Editing a minibinder against a DUF4845 domain-containing protein

The target is a DUF4845 domain-containing protein from Betaproteobacteria.

Target sequence: MKLVPVYIENAAIKKTLIAIAKDPVLQNGTKAEIKTSFNKRAQIDDISVVNEGDIEFNKENGQVVLSIIYSVKTPLFANISLYLDFNVRSDE

Starting minibinder: DEEERLEKVFEIIEREVKRFEDPEAVEGVILRLRIDPNAPDAILREVKEFIRKLAEDYENIVQIIEKDEENGVLTFYLVPKKNLEAFEALQ

Predicted structure:
């Protein structure tokens, strides 16, 4: 069972949210513009576990904070499953 | 071999718990072990004992147990102490 790709994808998602949150055009843009940017970046970076519809929008101290909550299921055997639950935030 | 497979599962879980000790470890991650109904009693005992020992051995994690009696699901959360606020927000 290989978990390294799971963490690599998590890092790509975090990098993408940070890049969008730091972009002054998108920081002042609409939710639709932010979602479109996430979708394009996700295709380039092979992000498939989440999509732009999973983004939660918040504002903290006058700045947009983006977050995504998602889980990766790792079936182990029989009746036992392991989940990695991620909460990715653009403000670290 | 069931015992060998369960032991490999425990090795995977402990490896991930060890990653929580790294100050550069991924933030905002929580381990959740879900046991669906009808797990053999021997397996349940081994999992419970393993999780208990993990919580004793790793002071940086909190074990949280959730039991859904209506559906017979038992859930163990292994939560890094630094992620407790994130975990509580998910409830």
């Amino acid at each position: 069972m290989k978990l390294v790709p799971v963490y690599i994808e998590n890092a790509a998602i975090k990098k993408t949210l940070i890049a969008i949150a730091k972009d002054p055009v998108l920081q002042n843009g609409t939710k639709a513009e932010i979602k479109t940017s996430f979708n394009k970046r996700a295709q380039i970076d092979d992000i498939s576990v989440v999509n732009e519809g999973d983004i939660e929008f918040n504002k903290e101290n006058g700045q947009v904070v983006l977050s995504i909550i998602y889980s990766v299921k790792t079936p182990l055997f029989a009746n036992i499953s392991l989940y990695l639950d991620f909460n990715v935030r653009s403000d670290e | 071999d069931e015992e060998e497979r369960l032991e490999k599962v425990f090795e995977i879980i402990e490896r991930e718990v060890k990653r929580f000790e790294d100050p550069e470890a991924v933030e905002g991650v929580i381990l959740r072990l879900r046991i669906d109904p009808n797990a053999p009693d021997a397996i349940l005992r081994e999992v419970k004992e393993f999780i208990r020992k993990l919580a004793e051995d790793y002071e940086n994690i909190v074990q949280i147990i959730e039991k859904d009696e209506e559906n017979g699901v038992l859930t163990f959360y292994l939560v890094p102490k630094k992620n407790l606020e994130a975990f509580e927000a998910l409830q």

All structures and binding effects described here come from computation rather than measurement.

Trial 1. Does N38->S, in a binder loop, do anything to predicted binding at all?

Result: Not really, it is neutral. N38 only grazes the target's N79. The shorter serine hydrogen-bonds to that residue, but the binder's P37 loses its backbone hydrogen bond to it, so the changes may cancel. The starting design remains the parent, the best design so far, on which each edit is made.

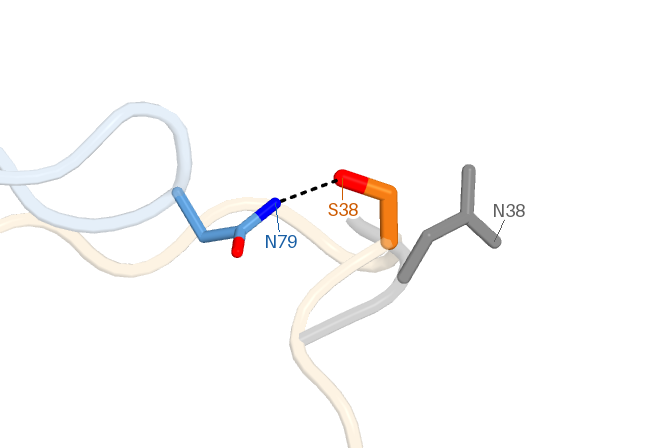
N38->S beside the target's N79, with the old side chain gray, the new one orange and target residues blue. Dashes in these pictures mark polar contacts in a single prediction; the text goes by what most predictions agree on, which may be fewer bonds.

Trial 2. Statement: V26->P, in the loop before the binder's first strand, would impair predicted recognition of the target. True?

Result: Not true; recognition is predicted to improve. Proline rests against the target's Y7, as valine does. The binder's I13 gains contact with target L76, while its L31, L33 and P37 lose contacts with target L84, L82 and N79, respectively. Proline restricts the backbone, so it may hold the loop in a shape suited to binding. This variant becomes the parent.

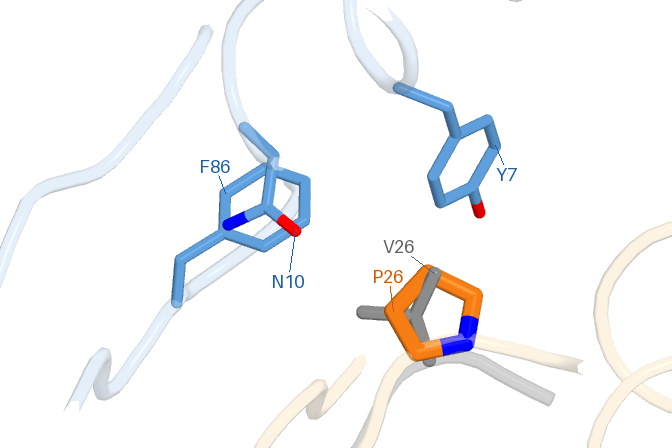
V26->P with the target's Y7, N10 and F86.

Trial 3. Would G28->T, just before the binder's first strand, tighten or loosen the modelled grip on the target?

Result: Loosen it. Glycine pairs backbone to backbone with the target's N87. Threonine packs against N87 and hydrogen-bonds to its backbone, but the original pairing is gone. A side chain that branches so close to the main chain may fit poorly here. The parent keeps glycine.

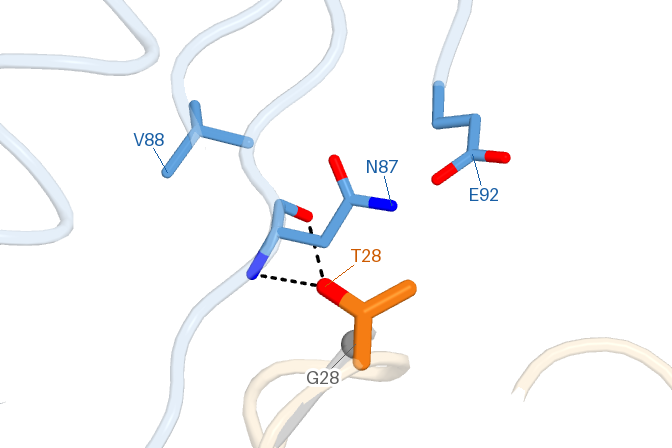
G28->T with the target's N87, V88 and E92.

Trial 4. Does I35->K, in the binder's first strand, change predicted binding at all?

Result: Yes, it weakens it greatly. Isoleucine lightly brushes the target's N79 and I80, and lysine brushes only N79. Even a new salt bridge between binder E27 and target K14 does not compensate. The contacts explain little of so large a drop; perhaps a charged side chain disrupts hydrophobic packing that supports the strand. Isoleucine stays.

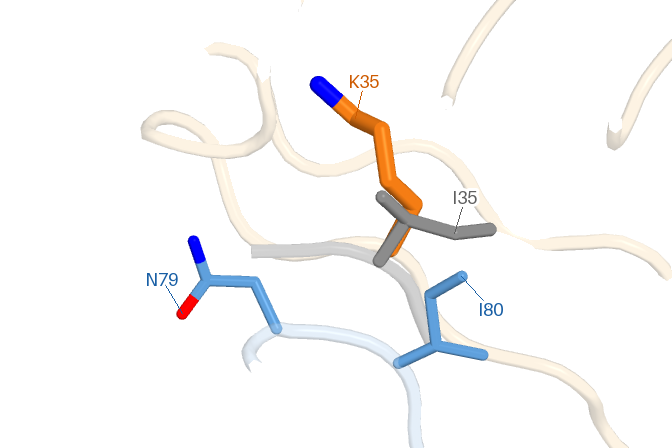
I35->K with the target's N79 and I80.

Trial 5. Statement: R32->Y, midway along the same strand, would impair predicted recognition. True?

Result: True, and severely. Arginine bonds through its backbone to the target's Y83, lies against that ring and forms a salt bridge with the target's D85. Tyrosine keeps the backbone bond and packs against both residues, but has no positive charge to offer D85. Losing the salt bridge is a likely cause, and the edit is dropped.

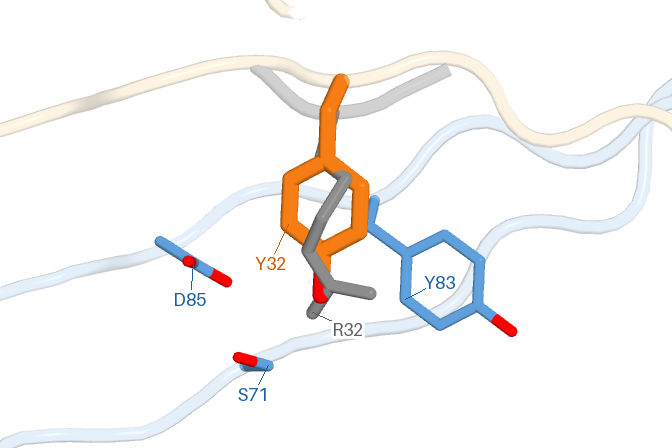
R32->Y with the target's S71, Y83 and D85.

Trial 6. Would R19->Y, in the binder's first helix, tighten or loosen the predicted grip?

Result: Loosen it, by a wide margin. In the parent, the long, flexible arginine lies against the target's Y7. The variant cannot be placed reliably on the target, so its contacts are unknown. A rigid aromatic ring may be unable to take arginine's place, but that is conjecture. The parent is unchanged.

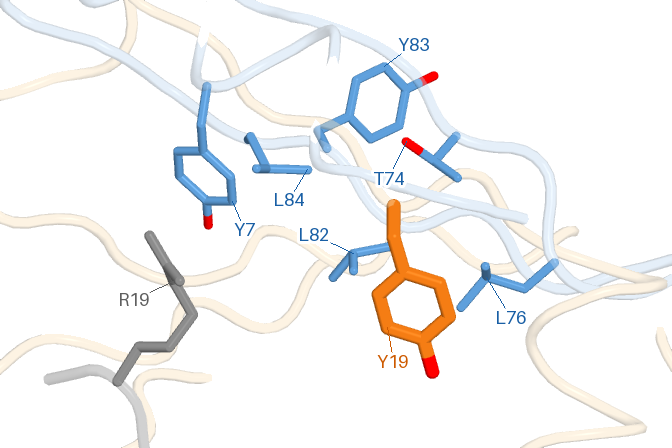
R19->Y overlaid on the parent's pose, with target residues including Y7, L76 and L82.

Trial 7. Does R34->V, in the binder's first strand, do anything to computed binding?

Result: Not really. Valine preserves both the backbone hydrogen bond with the target's S81 and the packing against its Y83. Valine suits strands, and arginine's length and charge appear unnecessary here. With no clear gain, the edit is not carried forward.

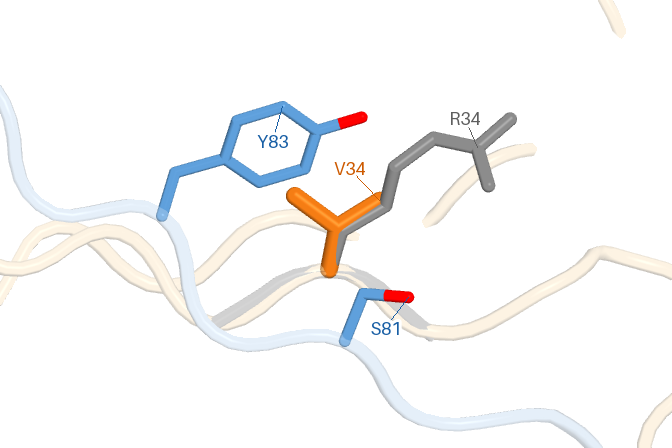
R34->V with the target's S81 and Y83.

Trial 8. Statement: E27->M, in the loop before that strand, would impair predicted recognition. True?

Result: True, recognition is expected to suffer. Glutamate and methionine both make only glancing contact with the target's N87, so the contacts do not explain the loss. Glutamate does reach the target's K14 in the trial 4 model, which suggests a use for its negative charge. E27 is retained.

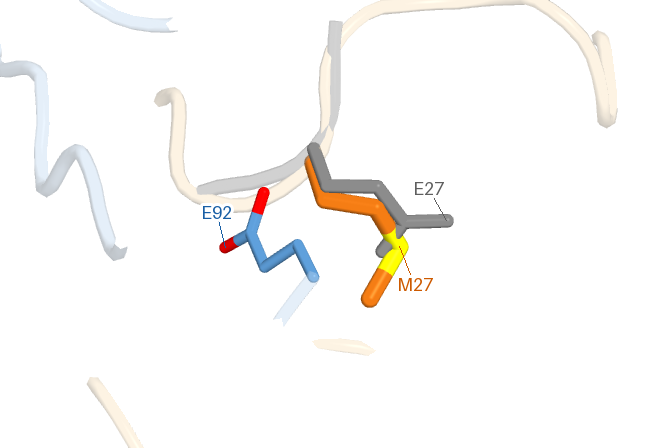
E27->M with the target's E92.

Trial 9. Would R32->I, in the binder's first strand, tighten or loosen the modelled grip?

Result: Loosen it, though less than tyrosine does. Isoleucine keeps the backbone bond with the target's Y83 and touches its D85, but gives up the salt bridge and the packing on Y83. Both uncharged replacements fare worse than arginine, which points to the charge pair, although their contacts do not explain why tyrosine costs more. Arginine stays.

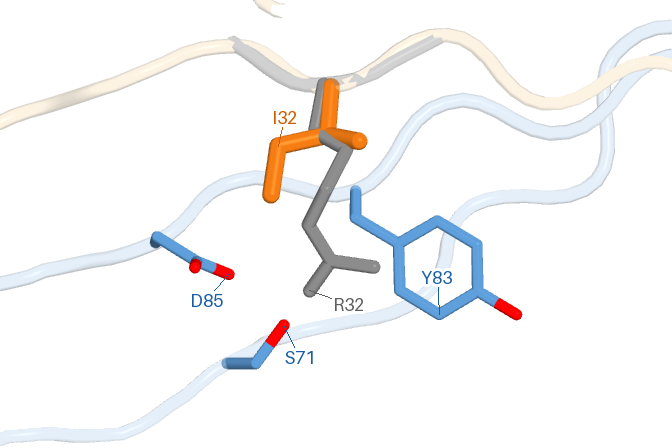
R32->I with the target's S71, Y83 and D85.

Trial 10. Does G28->D, at the entrance to the binder's first strand, affect predicted binding at all?

Result: Not really, it is neutral. Aspartate packs against the target's N87 and, unlike threonine, preserves the backbone pairing with it. The binder's V29 also picks up target L84. There seems to be room for a side chain that leaves the main chain undisturbed, but the parent keeps glycine.

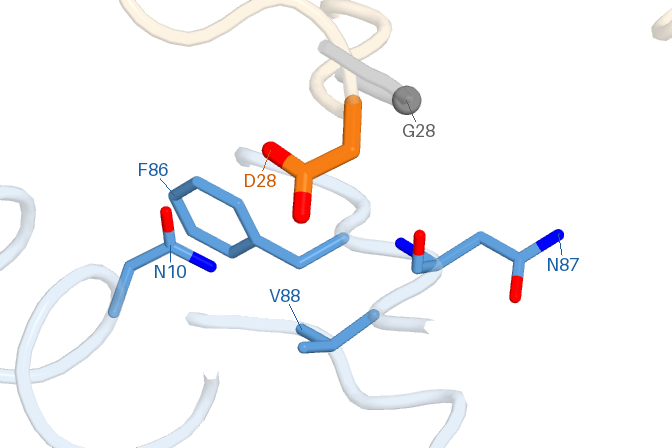
G28->D with the target's N10, F86, N87 and V88.

Trial 11. Statement: L33->M, in the binder's first strand, would impair predicted recognition. True?

Result: True, the variant is expected to bind less well. Leucine packs against the target's I80, whereas methionine only skims I80, S81 and L82. Both are hydrophobic, so shape probably matters, with branched leucine fitting more snugly. A new contact between binder I13 and target L82 does not make up the difference, and the edit is discarded.

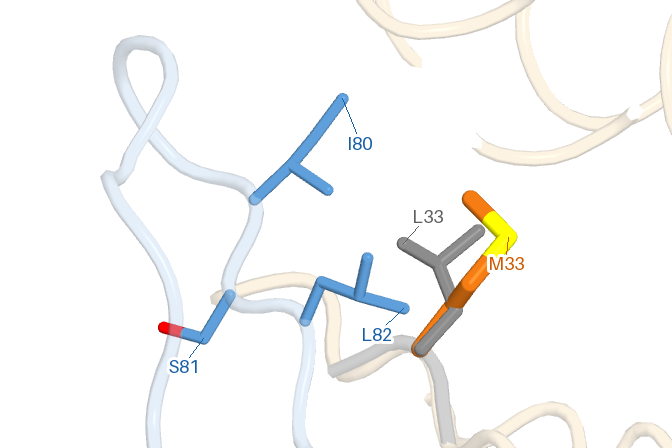
L33->M with the target's I80, S81 and L82.

Trial 12. Would L31->A, in the same strand, tighten or loosen the predicted grip?

Result: Neither, likely. Leucine is only in light contact with the target's L82, Y83 and L84, and so is the much smaller alanine. Binder G28 loses its backbone bond with target N87, while binder P26 gains contacts with target N10 and F86. These shifts may balance, and bulk at position 31 seems dispensable. The parent stands.

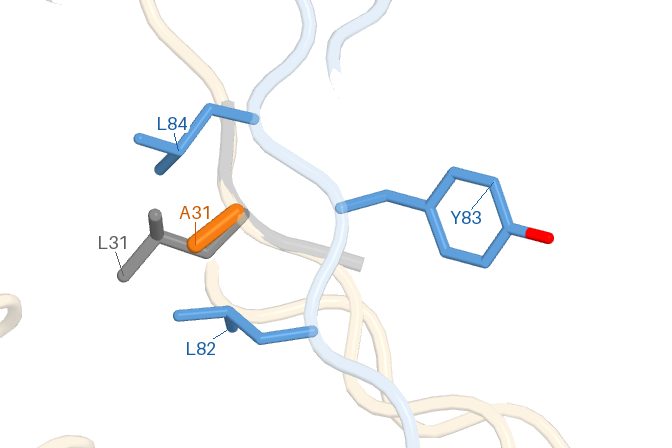
L31->A with the target's L82, Y83 and L84.

Trial 13. Does R15->L, in the binder's first helix, do anything to predicted binding?

Result: Yes, it weakens it sharply. Arginine makes only a faint contact with the target's M1, yet the leucine variant yields no trustworthy binding arrangement. That contact cannot account for the outcome, and whether the lost charge or the added hydrophobic surface matters is unknown. R15 is kept.

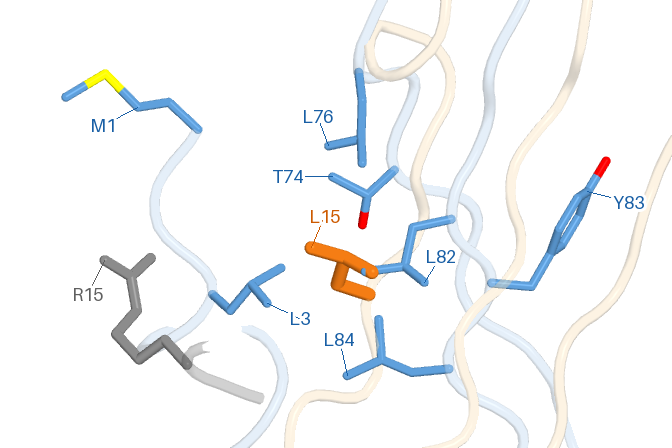
R15->L overlaid on the parent's pose, with target residues including M1, L3 and L76.

Trial 14. Statement: D36->P, in the loop after the binder's first strand, would impair predicted recognition. True?

Result: True, recognition is predicted to decline. Aspartate packs against the target's N79 and pairs with it backbone to backbone. Proline touches N79 and I80, but the hydrogen bond disappears, plausibly because proline has no backbone NH to donate. The binder's A39 also loses touch with N79. The edit is set aside.

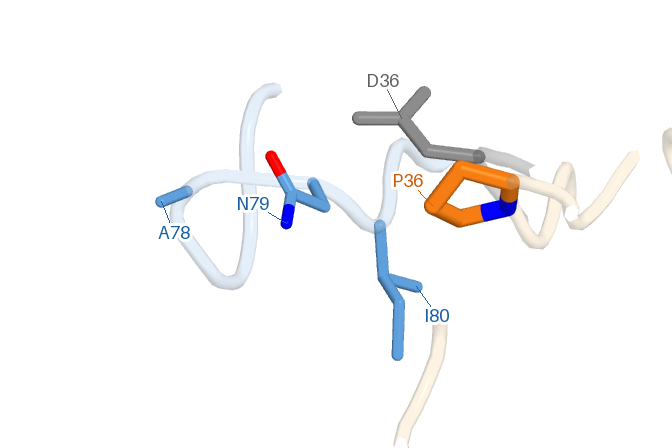
D36->P with the target's A78, N79 and I80.

Trial 15. Would R5->E, early in the binder's first helix, tighten or loosen the computed grip?

Result: Probably neither. Both side chains lie against the target's F77, presumably through their hydrocarbon stems, so reversing the charge matters little. The binder's V9 and I43 lose contact with F77 at no clear cost. The parent carries on unchanged.

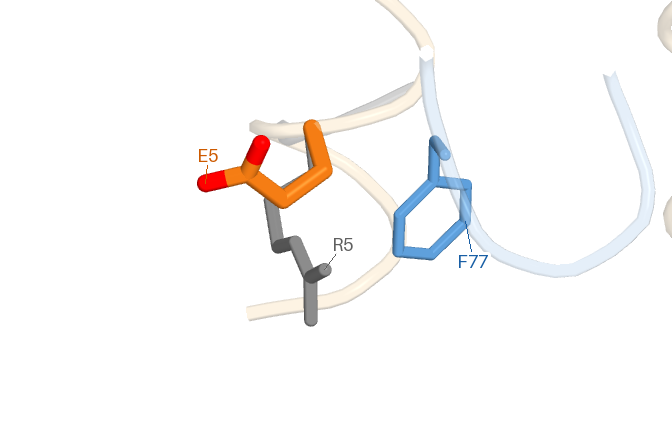
R5->E with the target's F77.

Trial 16. Does A39->S, in the loop after the binder's first strand, alter predicted binding at all?

Result: Not really, it is neutral. Alanine sits against the target's N79, while the slightly more polar serine hardly reaches it. This small contact appears to contribute little, and the edit is not adopted.

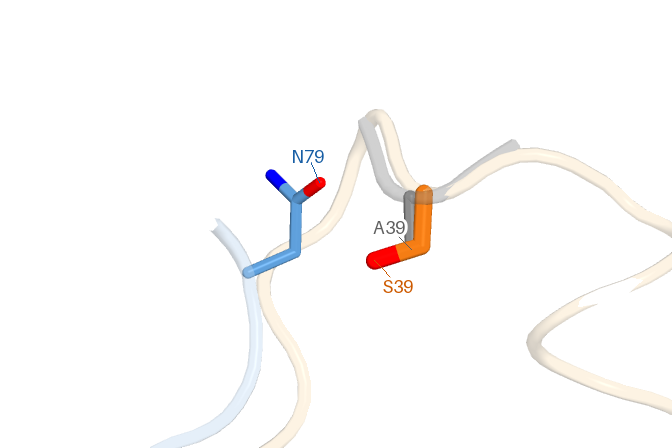
A39->S with the target's N79.

Trial 17. Statement: R34->E, in the binder's first strand, would impair predicted recognition. True?

Result: Not true; recognition is expected to improve. Like arginine and valine, glutamate bonds to the backbone of the target's S81 and packs against its Y83. The contact changes lie elsewhere: binder E27 forms a salt bridge with target K14, and binder V9 and I30 gain target I80 and D85, while binder E16 and I43 lose packing on target Y7 and F77. Since valine is neutral, removing the positive charge seems insufficient; the negative charge may help indirectly. This variant becomes the parent.

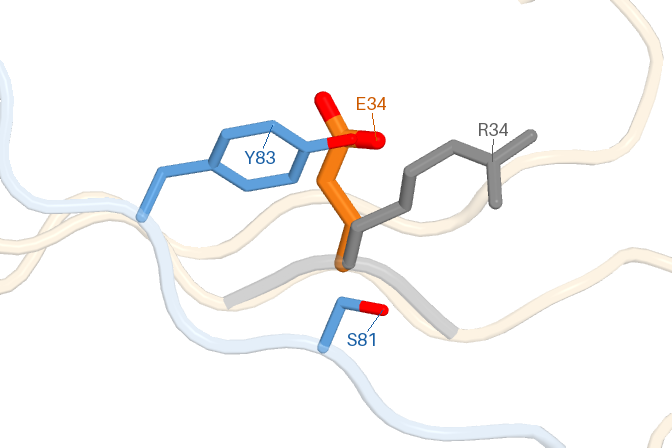
R34->E with the target's S81 and Y83.

Trial 18. Would G28->T, now made on the parent carrying E34, tighten or loosen the predicted grip?

Result: Loosen it. Threonine again touches the target's N87 and bonds to its backbone in place of glycine's main-chain pairing. The salt bridge between binder E27 and target K14 also disappears. The repeat, set against the harmless aspartate, supports the idea that threonine's branching disturbs this loop. Glycine stays.

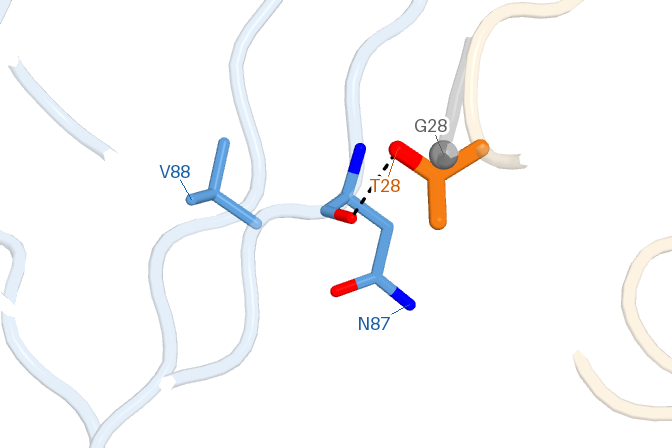
G28->T with the target's N87 and V88.

The best design overall combines V26->P and R34->E. It has a confidently modelled interface and is predicted to bind far better than the starting design.

Final sequence: DEEERLEKVFEIIEREVKRFEDPEAPEGVILRLEIDPNAPDAILREVKEFIRKLAEDYENIVQIIEKDEENGVLTFYLVPKKNLEAFEALQ

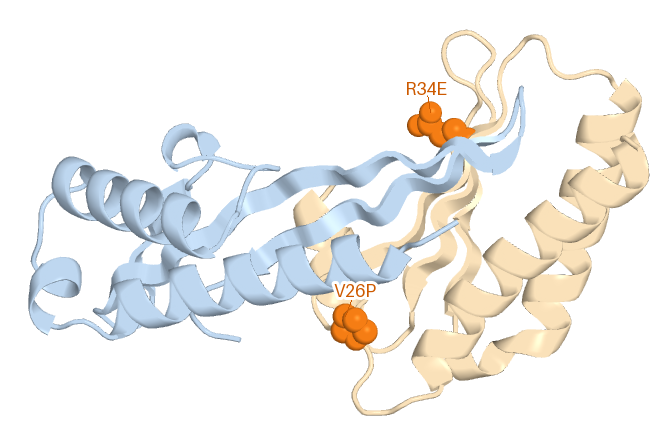
The final complex, with the target pale blue, the binder pale orange and side chains that differ from the start as orange spheres.

The predictions favor a binder strand running along the target's exposed strand edge, with binder positions 28, 30, 32, 34 and 36 pairing through their backbones with target N87, D85, Y83, S81 and N79. On that framework, they favor arginine at 32 facing the target's D85, leucine at 33 against its I80, glutamate at 34 and isoleucine at 35. In the preceding loop, they favor proline at 26 against the target's Y7, glutamate at 27 near its K14, and glycine or aspartate at 28.

The binder's first helix completes the modelled interface. Its hydrophobic V9 and I13 cover the target's patch of L76, F77 and I80, while its E16 and R19 meet the target's Y7. Of the residues tried, arginine is strongly preferred at both 15 and 19.

The edits to avoid, by these predictions, are uncharged replacements at binder positions 27 and 32, threonine at 28, methionine at 33, lysine at 35, proline at 36, leucine at 15 and tyrosine at 19. Positions 5, 31, 38 and 39 tolerate the substitutions tried, without predicted benefit.